Let's begin with a minibinder of 94 residues and its target, a peptidase C14 caspase domain-containing protein, possibly represented here by just one domain.

The target sequence: MTCKALLVGVNKYKLPGSDLQGCVNDATNVRDVLLKYFGFTVKNIRVLVDTRATKKAIIDRLMWLVKGVKSGDRILFHFSGHGSQIRDRDGDELKDHLDEILCPHDMDWDGTYIVDDELKTIFSAIPAGVHLDVLLDSCHSGTGTREMMNLSEHPGPDISRAIRQRFLAPPMDILCRQLDEDDLSVNRIMKSANPANHALFSGCKDNQTSADAYIKGTYNGAFIYYFCKHIRDAQGAITRADLLKRLRASLKHEGYDQIPQLECPAAWKKKKVLE

The starting design: MDQEEAEELALEKIKAVKDMKELLEFFLDALYNNVIFDENYNPTEVTEEVFGEDDDDDNIEEKLIKLVKKASPKSLKEAIKNLEEYAEELEEEQ

In silico complex, binder last:
């Protein structure tokens, strides 16, 4: 039985004004719980942060993640960073739907982003019996941007507040691609009506945002912070369903307007993460 | 050597080149993981120092040498052991 993980945390973006603060700590946090509670070793975890987290580097390591895996193996893909939506092109024509995208460090609106089709193609190589968990702390539809927290006003170590949304707003020329069409459907990343080969934890509902936040003296995604906290509190002995319940309760208690989602085969809900 | 033997040798060399690229990438990632999560380092600062502001996926040897110089002796021994194990895994593949 092999355990493999790819952890991606992007604070620094090539596009001006897009930087986040919590995403590198998210990767650190997930790495820690994998090493302590899920039997991972350092050799089987690959990490990409900031300027290393290019589309090419992420795709290459996703290919590594699935290479040679067999029934009983446990693999995890974690992404903390910006999400967005685009009406993408198929050759010289616009598609008839919107694609949710993950935004790497070298994000541009001319194709330097990651869509569901690319992920599904890579993960189609996984044989039956592999346990894949996907953790996405990004959002793909924005409703507003919270102001940056002023650190000179110095919140104490017990303070928790959202600083920013993990949503990259498309420029006007991208938004114009959808102005002449009725409501376009959205092709969601790793979403399936009948998921058969993976569990997806996402930080919020489709119409919500996932917070880049200051929590108890450090910067984190609110979703990943409480995800890892509840794993630590249970020392890894927690099912996906119970983890989701505790995670949602913590976010609500702390005043976050985001409701994490879990989409997986029904039989996996009462199993631990990666089981 | 006949055509069939030449083709088999060429395919063997293509695999060796692919395996060497894989080993370099593995070693880079193993050292990177050890260095950026060392308590004496900031992950963002190390990443920018070693890979620049826009990593271009070039000069892997230079990047490896930079990481080697930042890693503790314990981290180097662990990464080398892991590299040797990974090399064995690649040789066992068809």
């Amino acid at each position: 039985m092999t355990c493999k993980a790819l952890l991606v945390g992007v604070n620094k973006y090539k596009l001006p004004g897009s930087d986040l603060q919590g995403c590198v700590n998210d990767a650190t946090n997930v790495r820690d719980v994998l090493l302590k509670y899920f039997g991972f070793t350092v050799k089987n975890i690959r990490v990409l942060v900031d300027t290393r987290a290019t589309k090419k580097a992420i795709i290459d390591r996703l290919m590594w993640l699935v290479k040679g895996v067999k029934s009983g193996d446990r693999i995890l893909f974690h992404f903390s960073g910006h999400g967005s939506q685009i009406r993408d092109r198929d050759g010289d024509e616009l598609k008839d739907h919107l694609d949710e995208i993950l935004c790497p460090h070298d994000m541009d609106w001319d194709g330097t982003y990651i869509v569901d089709d690319e992920l599904k193609t890579i993960f189609s190589a996984i044989p039956a019996g592999v346990h894949l968990d996907v953790l996405l702390d990004s959002c793909h539809s924005g409703t507003g941007t919270r102001e940056m927290m002023n650190l000179s006003e110095h919140p104490g170590p017990d303070i928790s507040r959202a600083i920013r949304q993990r949503f990259l707003a498309p420029p006007m020329d991208i938004l114009c691609r959808q102005l002449d069409e009725d409501d376009l459907s959205v092709n969601r990343i790793m979403k399936s009506a009948n998921p058969a080969n993976h569990a997806l934890f996402s930080g919020c509902k489709d119409n919500q945002t996932s917070a880049d936040a200051y929590i108890k003296g450090t910067y984190n995604g609110a979703f990943i912070y409480y995800f890892c906290k509840h794993i630590r509190d249970a020392q890894g002995a927690i099912t996906r369903a119970d983890l989701l319940k505790r995670l949602r309760a913590s976010l609500k208690h702390e005043g976050y307007d985001q409701i994490p989602q879990l989409e997986c085969p029904a039989a996996w809900k009462k199993k631990k993460v990666l089981e | 050597m006949d055509q069939e033997e030449a083709e088999e040798l060429a395919l063997e060399k293509i695999k060796a080149v692919k395996d060497m690229k894989e080993l370099l990438e593995f070693f880079l990632d193993a050292l990177y993981n050890n260095v950026i999560f060392d308590e004496n380092y900031n992950p963002t600062e190390v990443t920018e120092e070693v890979f620049g502001e826009d990593d271009d996926d070039d000069n892997i040897e230079e990047k490896l040498i930079k990481l080697v110089k930042k890693a503790s002796p314990k981290s180097l021994k662990e990464a080398i052991k892991n590299l040797e194990e990974y090399a064995e895994e690649l040789e066992e593949e068809q």

The binder lays its second helix across a positively charged face of the target, where binder D29 forms salt bridges with target R46, R52 and R61. The binder's third helix and the acidic loop after it run past target residues V49 to R52, and its fifth helix reaches target K43.

All the structures and binding effects we'll discuss come from computation, and none has been measured. Each design is compared with the best so far, which I'll call the parent sequence. Mutations are always in the binder.

## Design 1: L28->E, N33->D, E53->D

In the second helix, L28 only grazes target R52, while N33 hydrogen bonds to target R31 and the I45 backbone and rests against V42. In the loop, the E53 backbone hydrogen bonds to target H105.

These substitutions are predicted to reduce affinity sharply. No reliable pose emerges, so we have no new contacts to inspect, and this design alone can't tell us which mutation is responsible.

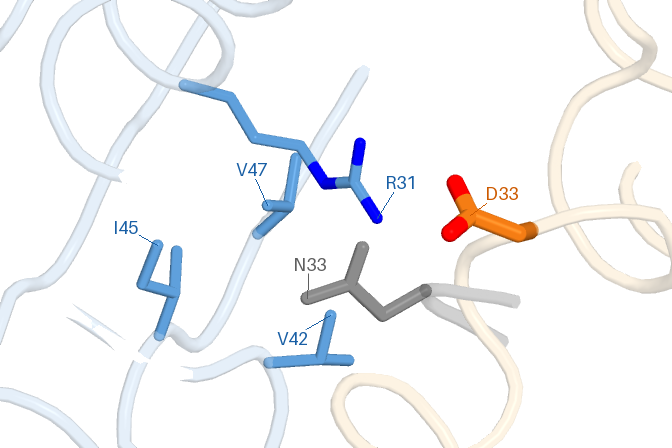
N33->D, with the variant overlaid on the earlier pose near target R31, V42, I45 and V47; old side chains are gray, new ones orange and target residues blue. In every panel, a dashed line is a polar contact in that particular model; the description keeps to bonds found in a majority of the models.

## Design 2: T47->M, E53->Q, D57->N

T47, in the third helix, lies against target V49 and R52. In the loop, E53 has its backbone bond to target H105, and D57 pairs with target K56, close to the like-charged D60.

What these mutations do to predicted binding is weaken it. M47 extends its packing to target T51, but Q53 merely brushes T51 and N57 has no lasting partner. Binder E22 and E25 also lose their salt bridges to target R46. Removing negative charge beside a positive surface may outweigh the extra packing.

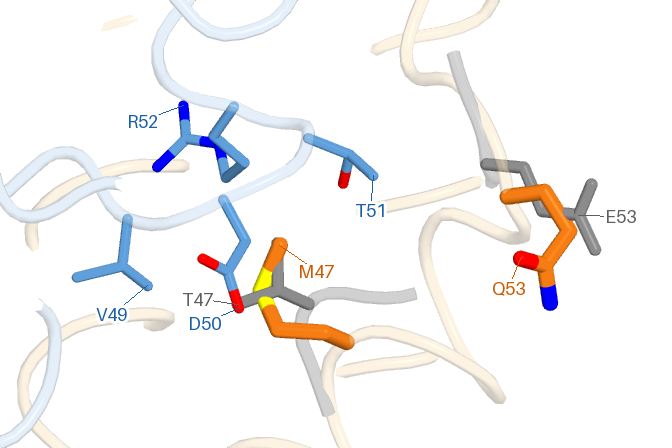
T47->M and E53->Q, with target V49, D50, T51 and R52.

## Design 3: F37->L, E53->A, E89->F

F37, in the second helix, nestles against target T28, R31 and V47. We also change E53 in the loop, and E89, a fifth-helix partner of target K43.

With these on the binder, computed binding is down. L37 reaches only R31, and F89 finds nothing to replace the salt bridge. A53 keeps the bond to H105, which needs only the backbone. The smaller side chain at 37 and the lost charges are all plausible causes.

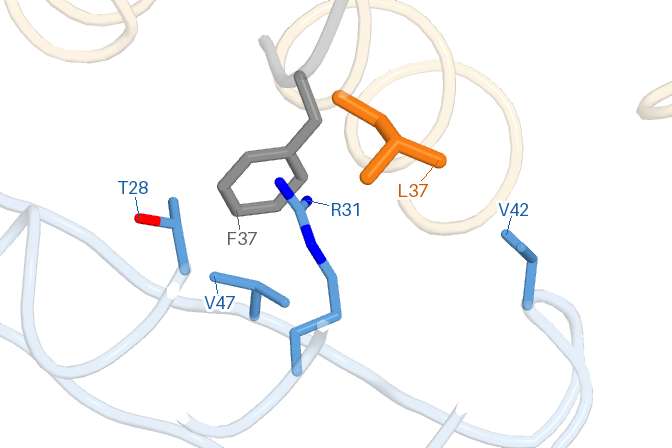
F37->L, with target T28, R31, V42 and V47.

## Design 4: N33->D

Now we take N33->D by itself. Recall that N33 touches target R31, V42 and the backbone of I45.

The substitution greatly reduces predicted affinity. D33 does form a salt bridge with R31, but the I45 hydrogen bond and the V42 packing disappear. Asparagine's amide can donate a hydrogen bond to a backbone carbonyl, whereas charged aspartate cannot, so the likely lesson is that this spot needs a donor more than a charge. This mutation could also be enough to explain design 1.

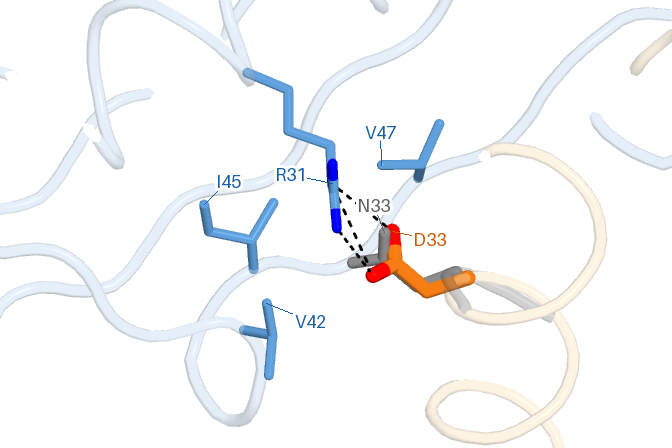
N33->D, with target R31, V42, I45 and V47.

## Design 5: E48->M

E48 sits in the third helix at the edge of the interface, in light contact with target K12 and T51.

In the model, E48->M strengthens binding, and this becomes the parent sequence. M48 itself only skims T51. Elsewhere, binder E22 switches from target R46 to K67, and E25 lets go of R46. But those R46 bridges also vanish in designs 2 and 3, so the contacts don't really explain the gain.

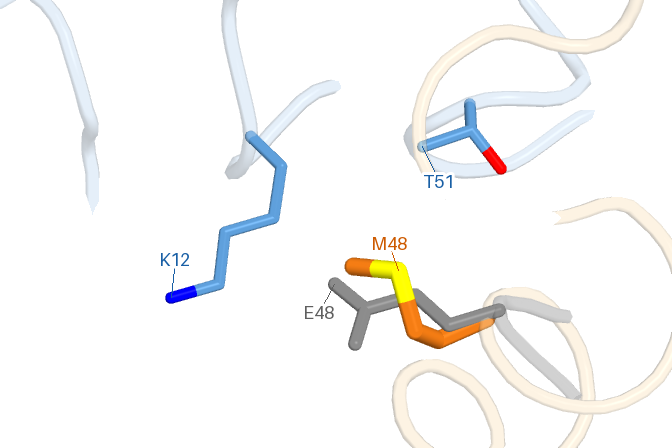
E48->M, with target K12 and T51.

## Design 6: D57->E

We return to the loop, where D57 bridges to target K56 and sits near target D60.

With D57->E, predicted binding is essentially flat. The longer E57 keeps K56, adds a salt bridge to target R61 and touches target A57, while neighboring binder residues pick up contacts too. It is still near D60, though, and perhaps exposed salt bridges on a loop add little. We keep the parent sequence, with D57.

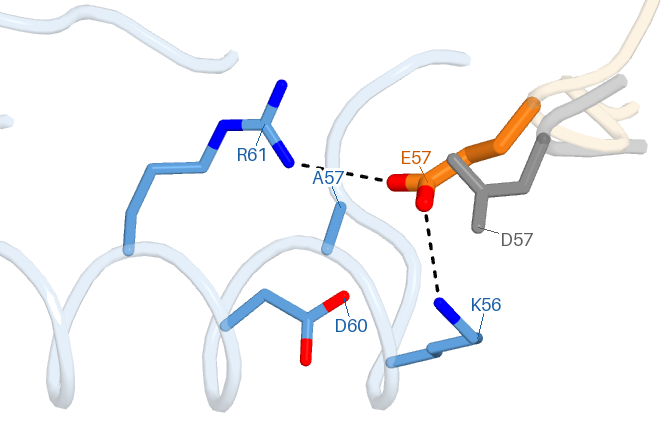
D57->E, with target K56, A57, D60 and R61.

## Design 7: E22->K, E25->I, E78->R

In the second helix, E22 now pairs with target K67, and E25 with target R61, close to D60. E78, in the fifth helix, has only a glancing contact with target V42.

The substitutions bring a large drop in expected affinity, and the model finds no convincing pose. Together they make the binder much less negative, which probably suits this lysine- and arginine-rich face poorly.

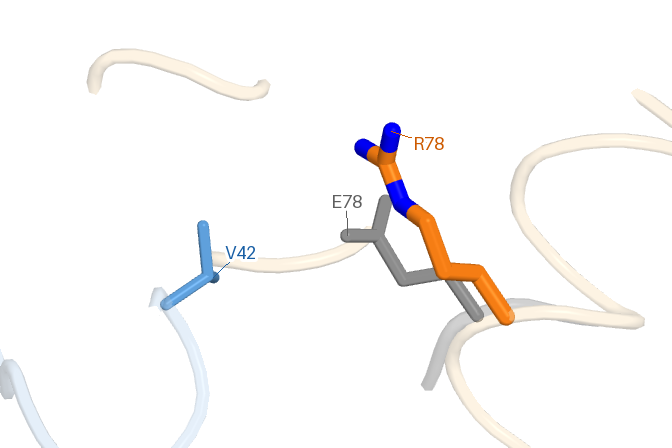
E78->R near target V42, with the variant overlaid on the earlier pose.

## Design 8: E25->W, F37->Q, T47->L

Here E25 starts out paired with target R61, F37 lies against target T28, R31 and V47, and T47 against target V49 and R52.

The predicted effect is to weaken binding severely, with no dependable pose. This is our second replacement of F37, and both designs fall behind. That fits a need for the aromatic ring, but other mutations come along each time.

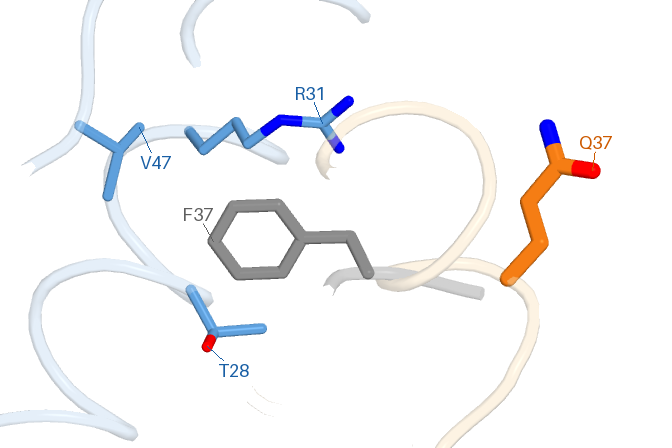
F37->Q near target T28, R31 and V47, with the variant overlaid on the earlier pose.

## Design 9: E22->L, P43->L, E53->R

E22 bridges to target K67, P43 in the third helix rests on target V24, and E53 bonds through its backbone to target H105.

Computed binding is far below that of the parent sequence, and the pose is unresolved. The charge again shifts toward positive, and replacing a proline may also alter the local backbone. We can't separate those effects.

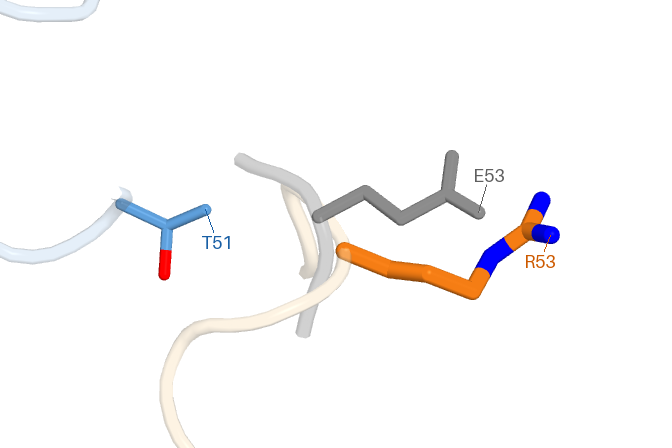
E53->R near target T51, with the variant overlaid on the earlier pose.

## Design 10: E22->Q, E78->L, E89->R

All of these positions hold glutamates. E22 pairs with target K67, E89 pairs with target K43, and E78 lies at the fringe of target V42.

The substitutions reduce modelled affinity drastically, leaving no trustworthy pose. An arginine at 89 would face a lysine in the old arrangement, so repulsion may add to the loss of salt bridges.

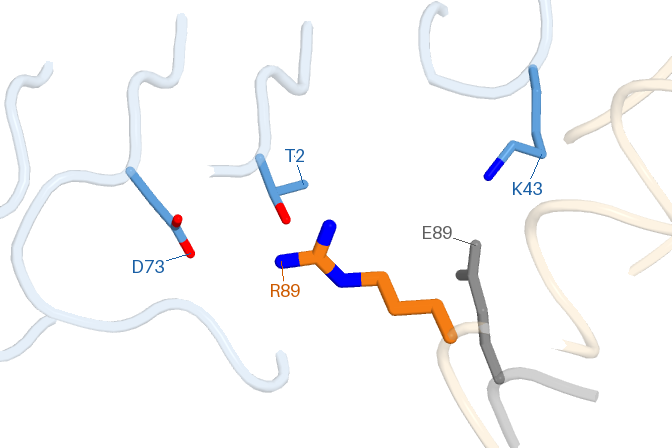
E89->R near target T2, K43 and D73, with the variant overlaid on the earlier pose.

## Design 11: E25->K, E53->R, D54->E

E25 pairs with target R61. In the loop, E53 and D54 both hydrogen bond to target H105, and D54 also leans on target K14.

What these mutations do, in the prediction, is weaken binding greatly. The binder has no well-defined placement. I suspect the charge reversals more than the conservative D54->E, although none is tested alone.

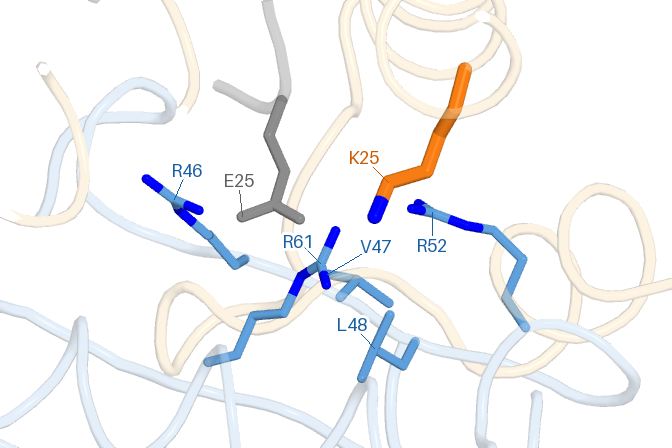
E25->K near target R46, V47, L48, R52 and R61, with the variant overlaid on the earlier pose.

## Design 12: E22->R, D57->K, L90->F

E22 and D57 pair with target K67 and K56, respectively. L90, in the fifth helix, just reaches K67.

With this set, predicted binding is steeply down, again without a reliable pose. You might expect K57 to welcome the nearby target D60, but K56 and R61 are there too. Position 57 tolerated another acid, so charge reversal is a reasonable suspect.

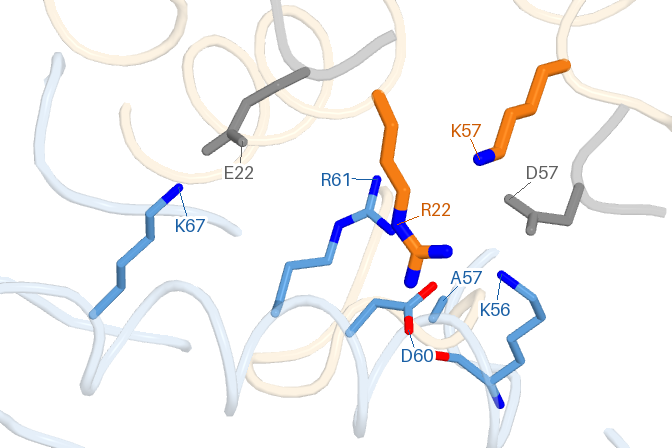
D57->K and E22->R near target K56, A57, D60, R61 and K67, with the variant overlaid on the earlier pose.

## Design 13: M20->E, A30->N, N34->Y

M20, in a loop, and A30, in the second helix, make no persistent contact with the target. N34, a turn further along, lightly touches target V42.

These substitutions enhance predicted affinity, and we carry all three into the parent sequence. N30 hydrogen bonds to the backbone of V42, and Y34 packs against that same residue. E20 stays out of contact, though its charge may help from a distance. Binder D55 also gains a backbone bond to target T51 and a salt bridge to R52, but it did so in design 6 without benefit. The closer fit around V42 is therefore an attractive explanation, though no mutation is isolated.

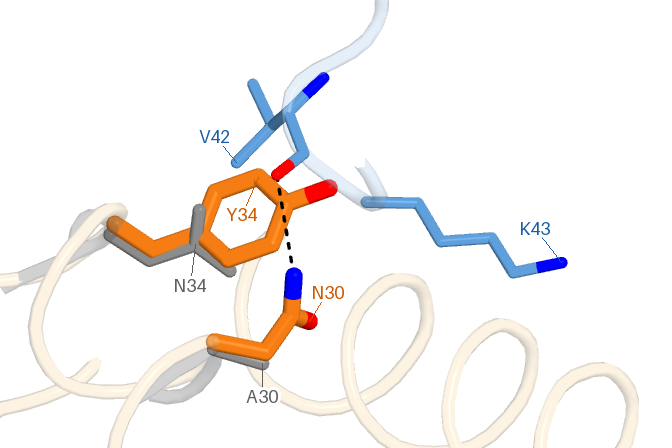
A30->N and N34->Y, with target V42 and K43.

## Design 14: D29->W, M48->T, Y86->W

D29 sits among target R46, R52 and R61, bridging to each. M48 skims target T51, and Y86, in the fifth helix, grazes target K43, R46 and W64.

The computed effect is to weaken binding dramatically. The pose shifts, none of the new side chains holds a contact, and binder N30 and D55 lose their bonds to the target backbone. Putting a bulky, neutral ring in the arginine cluster is the likeliest cause, though the other mutations may contribute.

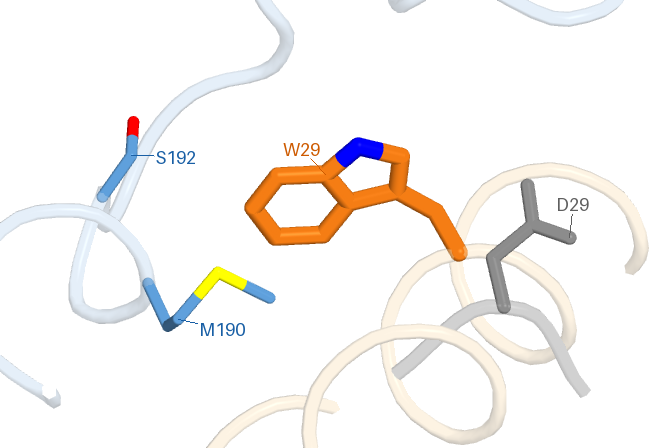
D29->W, with the old binder overlaid on the new pose and target M190 and S192 drawn.

## Where we arrive

The best overall is design 13, carrying M20->E, A30->N, N34->Y and E48->M. It is predicted to bind far better than the start, with a confidently modelled interface.

Its sequence: MDQEEAEELALEKIKAVKDEKELLEFFLDNLYNYVIFDENYNPTEVTMEVFGEDDDDDNIEEKLIKLVKKASPKSLKEAIKNLEEYAEELEEEQ

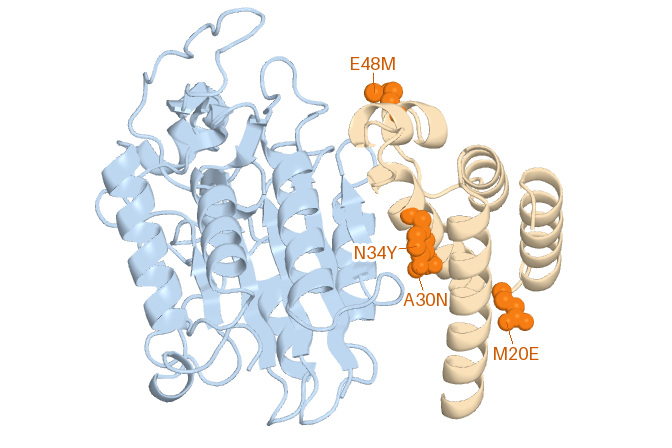
The final complex, with the target pale blue, the binder pale orange and side chains that differ from the start as orange spheres.

So what does this target want? The predictions favor a negatively charged binder, with D29 in the target's arginine cluster and acids at 22, 57 and 89 facing target K67, K56 and K43. Aspartate and glutamate do about equally well at 57.

Around target V42 and I45, they favor neutral hydrogen-bond donors, most clearly N33 and probably N30. Aromatic rings appear useful at 34, against target V42, and at 37, against T28, R31 and V47. At the edge, methionine is preferred to glutamate at 48, so not every acid helps.

The predictions argue against aspartate at 33, even though it makes a salt bridge. Judging from combined mutations, they also discourage bulk at 29, loss of the ring at 37, and trading several acids for neutral or positive side chains.